# Editing an antibody against an endospore appendage

The target is the S-Ena type endospore appendage from Paenibacillus.

Target sequence: MSLSGEIFFDPKTGLENLTIWSSINNKELHTSITIYNDQKNTTSLLVHIFYNDGSYIFPVYPGNSRACSCQNITQIIVAPESEITNNCSGKFIMEIF

Starting antibody Fv, with heavy (HC) and light (LC) chains each numbered sequentially: VH: QVQLQESGPGLVAPSQSLSITCTVSGFSLTTSKVNWVRQPPGKGLEWLGMISSDGSTDYNSALKSRLSISKDNSKSQVFLKMNSLHTDDTARYYCARERPELLFYWGQGTTVTVSS VL: DIVLTQSPASLSASVGETVTITCRASGNINKHLAWYQQKQGKSPQLLVYYADVVRDGVPSRFSGSGSGTQYSLKINSLQPDDFGSYYCQHSYNYPYTFGGGTKLEIK

Every structure and effect here is computed, with nothing measured in a lab.

## Mutant 1

HC E101 hydrogen-bonds to target H48 and S55, and LC V53 rests on target P59. What do HC E101N and LC V53I do to affinity?

Prediction: They leave it about unchanged, and the starting design remains the parent. HC N101 makes no steady contact, while LC I53 touches target I57 and P59, possibly offsetting that loss.

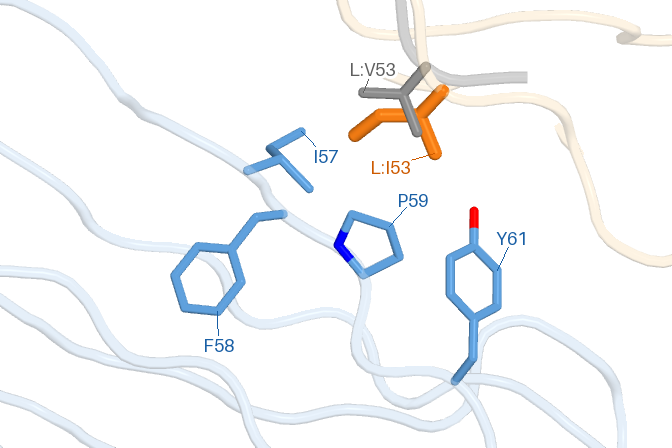
LC V53I near target I57 and P59, with the old side chain gray, the new one orange and target residues blue. Only one of the repeated predictions is pictured each time, with dashes for its possible hydrogen bonds; some don't hold up in repeat predictions, and the text doesn't count them.

## Mutant 2

LC D56 hydrogen-bonds to target S44 and lies against the similarly charged E81. Is LC D56Q likely to make the binder stickier?

Prediction: No, likely unchanged. Glutamine removes the like-charge pairing and hydrogen-bonds to target T42, T43, S44 and S82, so one polar network apparently substitutes for another.

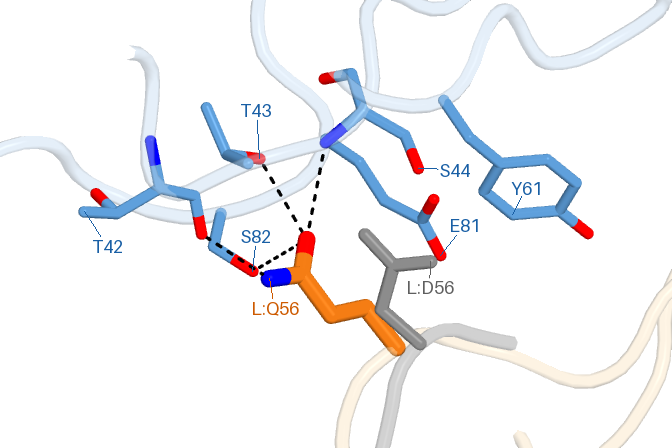
LC D56Q among target T42, T43, S44, E81 and S82.

## Mutant 3

HC P100 grazes target H48, F50 and I57, and LC Y50 lies against target Y56. How does a mutant with HC P100L and LC Y50F bind compared with the parent?

Prediction: It binds more tightly and becomes the parent. Leucine meets target L46, and phenylalanine covers target Y56 and I57. Added hydrophobic contact may be responsible, but neither edit can be credited alone.

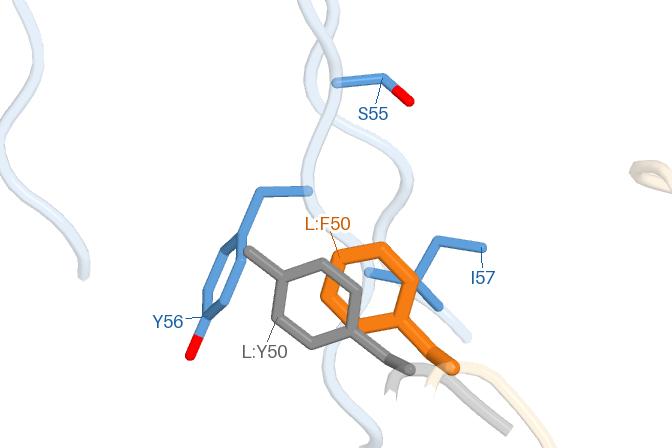
LC Y50F beside target S55, Y56 and I57.

## Mutant 4

HC S32, in CDR-H1, hydrogen-bonds to target E16. Does HC S32Y leave binding unchanged?

Prediction: Yes, essentially. Tyrosine leans on target E16, and the HC R97 salt bridge moves from there to target E83. Contacts seem to be exchanged without net gain.

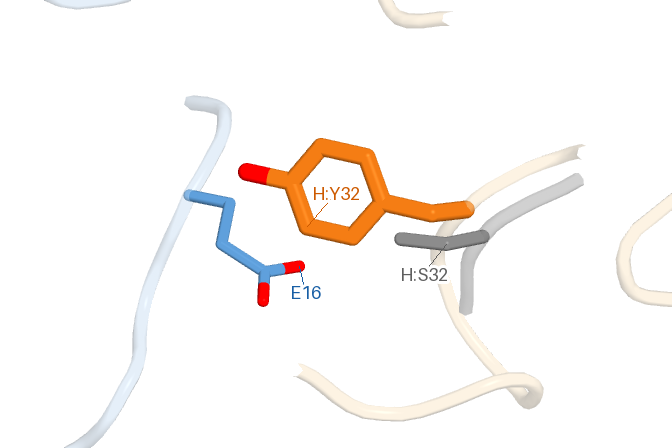
HC S32Y beside target E16.

## Mutant 5

HC R99 hydrogen-bonds to the target backbone at P80 and E81, and LC H32 to target S55. What do HC R99Y and LC H32N do to affinity?

Prediction: They leave it much the same. Tyrosine bonds to the target backbone at E16 and P80, perhaps standing in for arginine, while asparagine only brushes target S55.

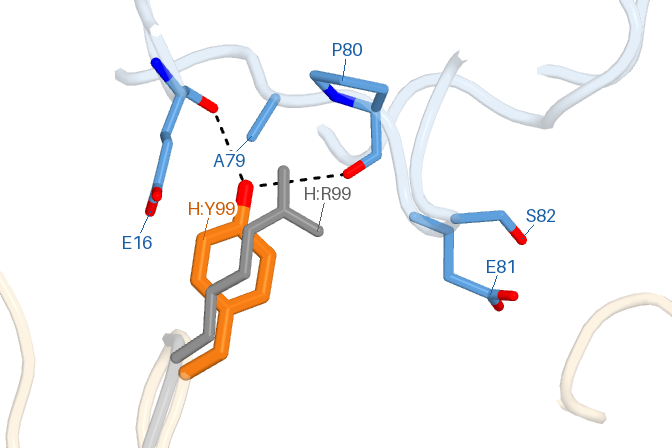
HC R99Y near target E16, P80 and E81.

## Mutant 6

HC L100, in CDR-H3, touches target L46. Is HC L100V likely to make the binder stickier?

Prediction: No, likely unchanged. Valine sits against target H48 while HC F104 picks up target L46, which may compensate for the shorter side chain.

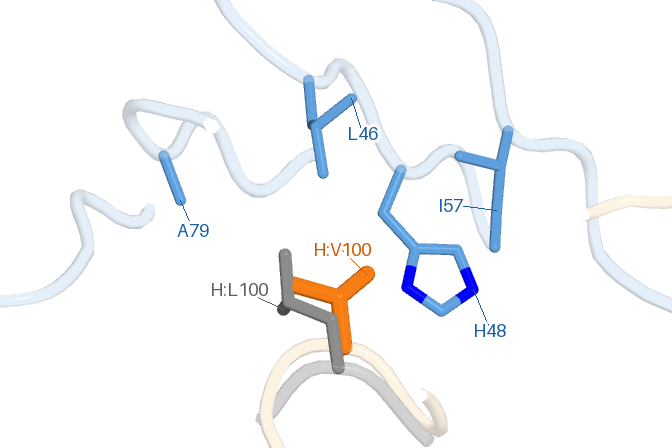
HC L100V near target L46 and H48.

## Mutant 7

LC R55, in CDR-L2, hardly reaches target E81. How does the LC R55N mutant bind compared with the parent?

Prediction: It binds far more weakly, and cannot be placed reliably on the target. So faint a contact does not explain this. Arginine might support its loop or balance nearby negative charge.

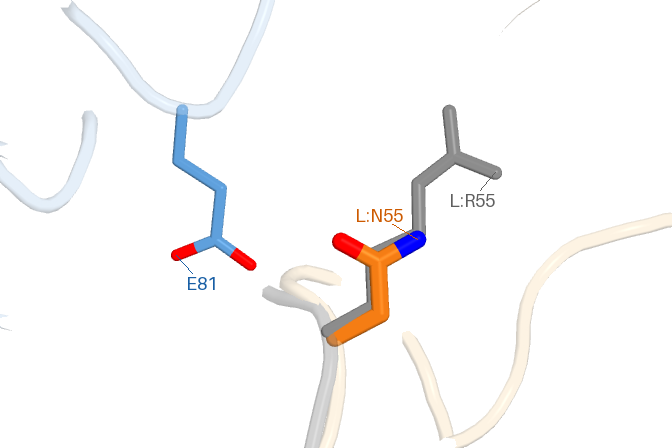
LC R55N with target E81.

## Mutant 8

HC S32 hydrogen-bonds to target E16, and LC H32 to target S55. Do HC S32H and LC H32P leave binding unchanged?

Prediction: Yes, roughly. The new histidine keeps a bond to target E16, and HC R99 gains salt bridges. Proline has no lasting contact, suggesting that the bond to target S55 is dispensable or compensated.

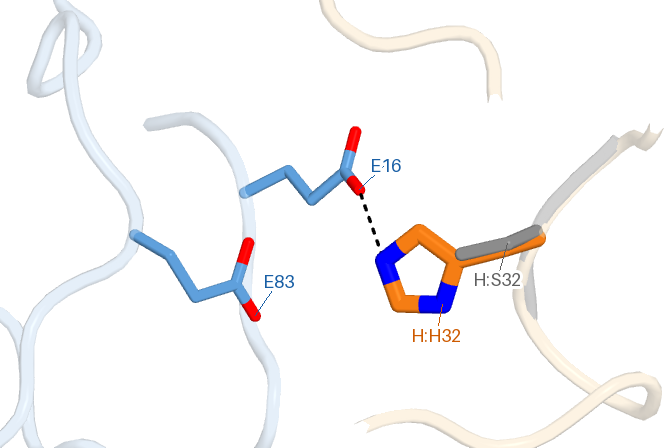
HC S32H near target E16 and E83, with the old binder overlaid on the new pose.

## Mutant 9

LC F50 covers target Y56 and I57, while LC R55 skims target E81. What do LC F50I and R55S do to affinity?

Prediction: They lower it. Serine hydrogen-bonds to target E81, but isoleucine loses target Y56 and LC D56 releases target S44. Either loss could contribute.

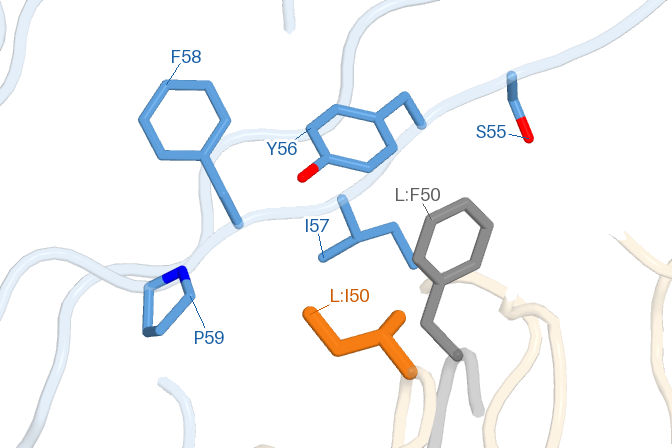
LC F50I beside target Y56 and I57.

## Mutant 10

Framework residue LC Y49 presses against target L46 and E81, hydrogen-bonding to the latter. Is LC Y49L likely to make the binder stickier?

Prediction: No, likely less sticky. Leucine keeps target L46 but loses E81, probably because it lacks tyrosine's reach and hydroxyl.

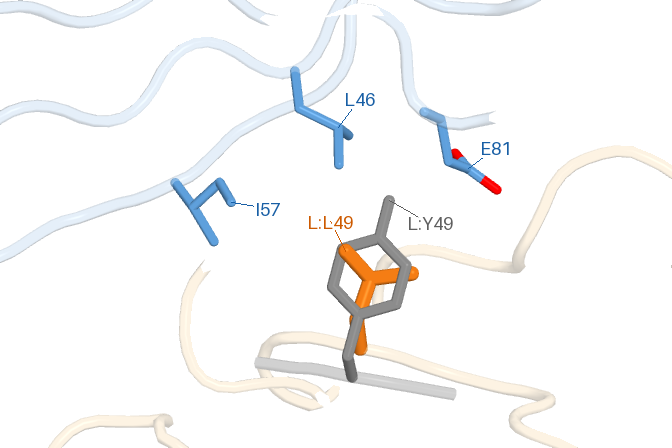
LC Y49L near target L46, I57 and E81.

## Mutant 11

HC F27, in CDR-H1, has only glancing contact with target E16. How does the HC F27S mutant bind compared with the parent?

Prediction: It binds about as the parent does. Serine is just as marginal a contact, so the ring appears to add little to the interface.

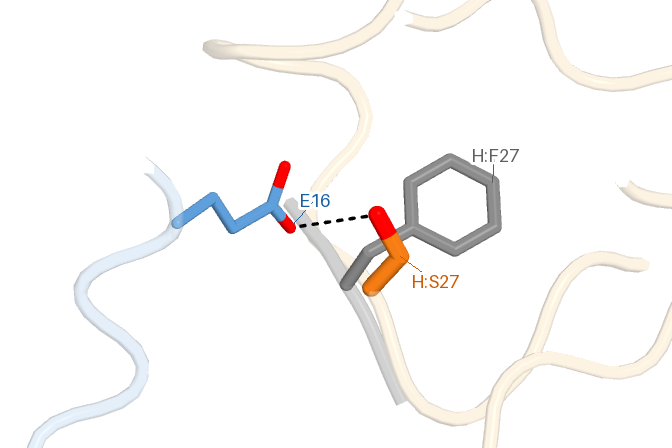
HC F27S near target E16.

## Mutant 12

LC H32 hydrogen-bonds to target S55, and LC Y49 contacts target L46 and E81. Do LC H32Y and Y49I leave binding unchanged?

Prediction: Yes, about unchanged. The new tyrosine bonds to target S55, while isoleucine retains only target L46. New salt bridges from HC R97 and R99 to target E83 may offset the kind of loss seen in mutant 10.

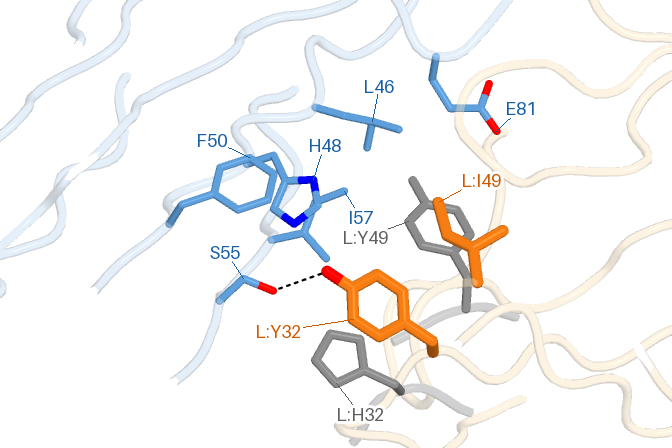
LC Y49I and H32Y with target L46, S55 and E81.

## Mutant 13

LC Y49 engages target L46 and E81, and LC R55 grazes that same glutamate. What do LC Y49D and R55N do to affinity?

Prediction: They lower it sharply, leaving no trustworthy bound arrangement. LC R55N alone already has this effect, so the aspartate's share is unknown.

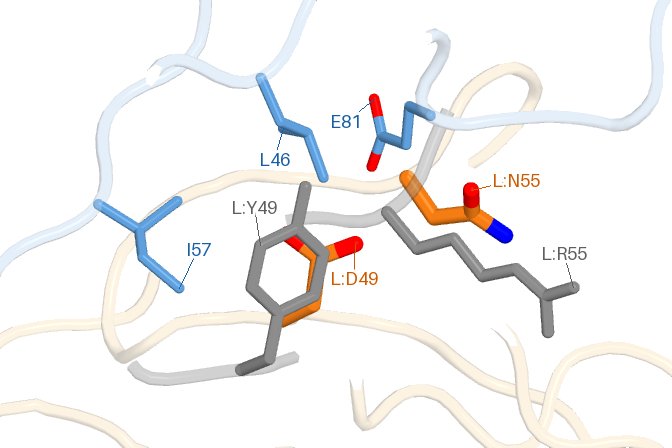
LC Y49D and R55N with target L46, I57 and E81.

## Mutant 14

HC R97, in CDR-H3, forms a salt bridge with target E16. Is HC R97W likely to make the binder stickier?

Prediction: Yes, likely stickier, and this mutant becomes the parent. Tryptophan and HC Y105 both settle against target L15. Covering that loop leucine may be worth more than a salt bridge, which competes with water.

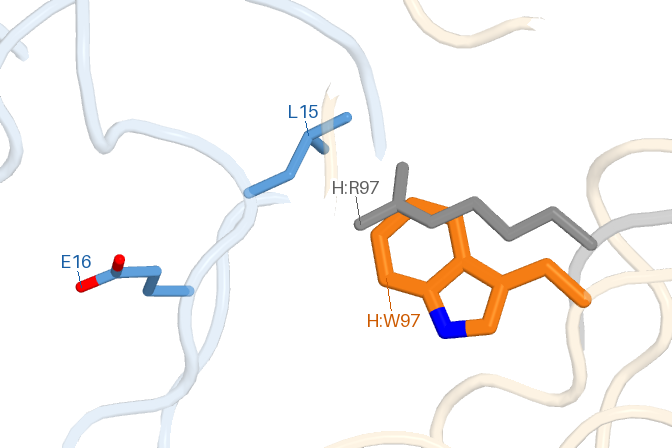
HC R97W beside target L15 and E16.

## Mutant 15

LC Y49 contacts target L46 and E81, and LC F50 contacts target Y56 and I57. How does a mutant with LC Y49I and F50A bind compared with the parent?

Prediction: It binds more weakly. Isoleucine holds only target L46, and alanine scarcely reaches target I57. A new salt bridge from LC R55 to target E81 apparently cannot replace two rings.

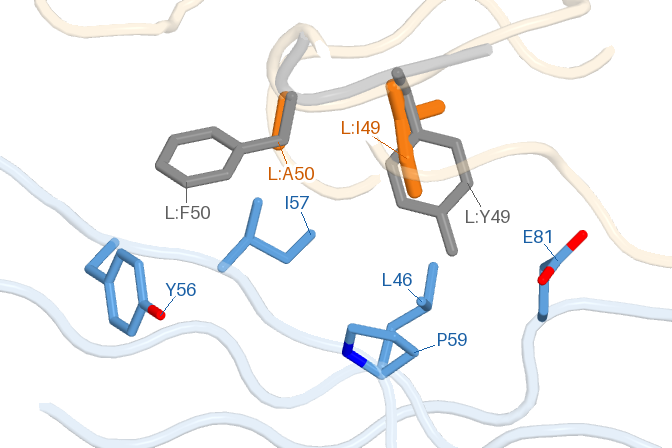
LC Y49I and F50A near target L46, Y56, I57 and E81.

## Mutant 16

LC F50 rests on target Y56 and I57, while LC R55 brushes target E81. Do LC F50L and R55Y leave binding unchanged?

Prediction: No, binding drops steeply. Tyrosine lies against target E81, leucine loses target Y56, and LC D56 loses hydrogen bonds to target S44 and E81. As in mutant 9, CDR-L2 seems disturbed, though neither edit is isolated.

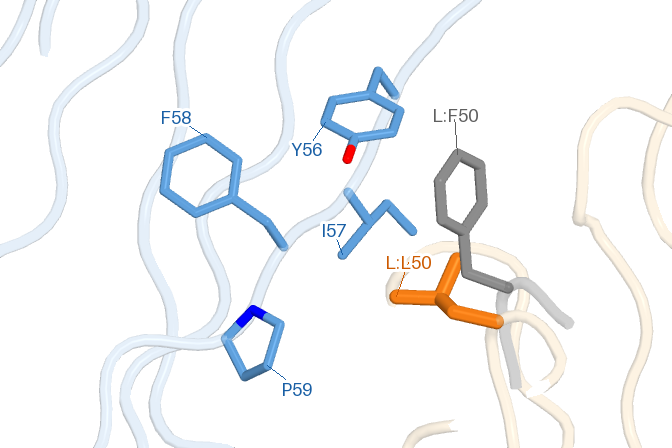
LC F50L beside target Y56 and I57.

## Mutant 17

LC D56 hydrogen-bonds to target T43 and S44 and, through its backbone, to target E81. What does LC D56H do to affinity?

Prediction: It lowers it. Only the backbone bond to target E81 survives. Unlike flexible glutamine, the histidine ring seems unable to engage the target's T43–S44 loop.

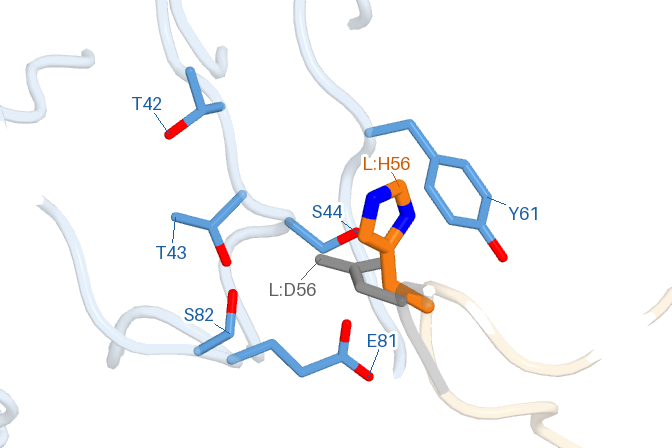
LC D56H near target T43, S44 and E81.

## Mutant 18

HC L100 now touches target L46 and H48. Is HC L100F likely to make the binder stickier?

Prediction: Yes, likely stickier, and the edit is kept. Phenylalanine spans target L46, V47, H48, I77, V78 and A79. Its broad ring probably covers these two largely hydrophobic strands better than leucine or valine can.

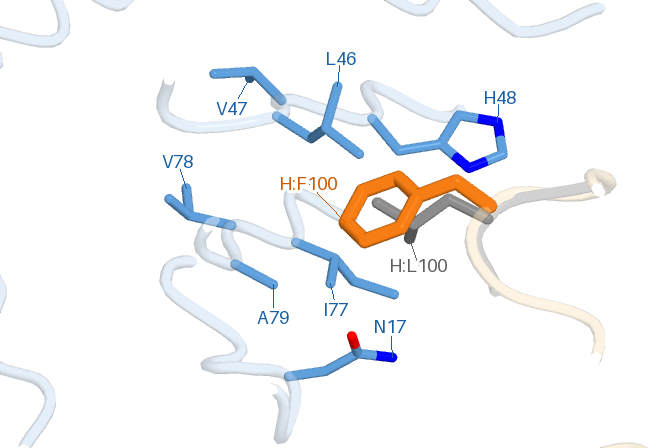
HC L100F with target L46, V47, H48, I77, V78 and A79.

## What this target wants

The best design carries HC R97W, HC P100F (by way of leucine) and LC Y50F, and is predicted to bind far better than the start.

Final sequence: VH: QVQLQESGPGLVAPSQSLSITCTVSGFSLTTSKVNWVRQPPGKGLEWLGMISSDGSTDYNSALKSRLSISKDNSKSQVFLKMNSLHTDDTARYYCAWERFELLFYWGQGTTVTVSS VL: DIVLTQSPASLSASVGETVTITCRASGNINKHLAWYQQKQGKSPQLLVYFADVVRDGVPSRFSGSGSGTQYSLKINSLQPDDFGSYYCQHSYNYPYTFGGGTKLEIK

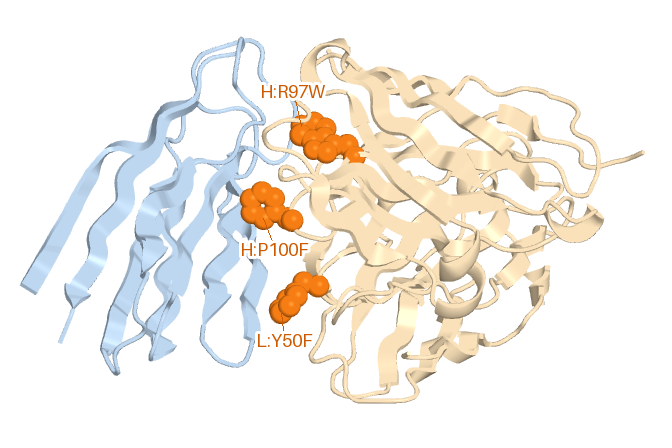
The final complex, with the target pale blue, the binder pale orange and the changed side chains as orange spheres.

The predictions favor large aromatic side chains in CDR-H3: phenylalanine at HC 100 across the target strands bearing L46 and A79, and tryptophan at HC 97 against target L15.

On the light chain, they favor tyrosine at LC 49 for target L46 and E81, and phenylalanine at LC 50 for target Y56 and I57. LC 56 suits aspartate or glutamine, either of which hydrogen-bonds around target S44. LC R55 is best retained despite its slight contact, since every mutant replacing it is predicted to bind more weakly.

The predictions discourage histidine at LC 56 and, in most combinations, removing the rings at LC 49 and 50. Reshuffling polar contacts at HC 32, HC 99, HC 101 or LC 32 brings no expected gain in the mutants tried.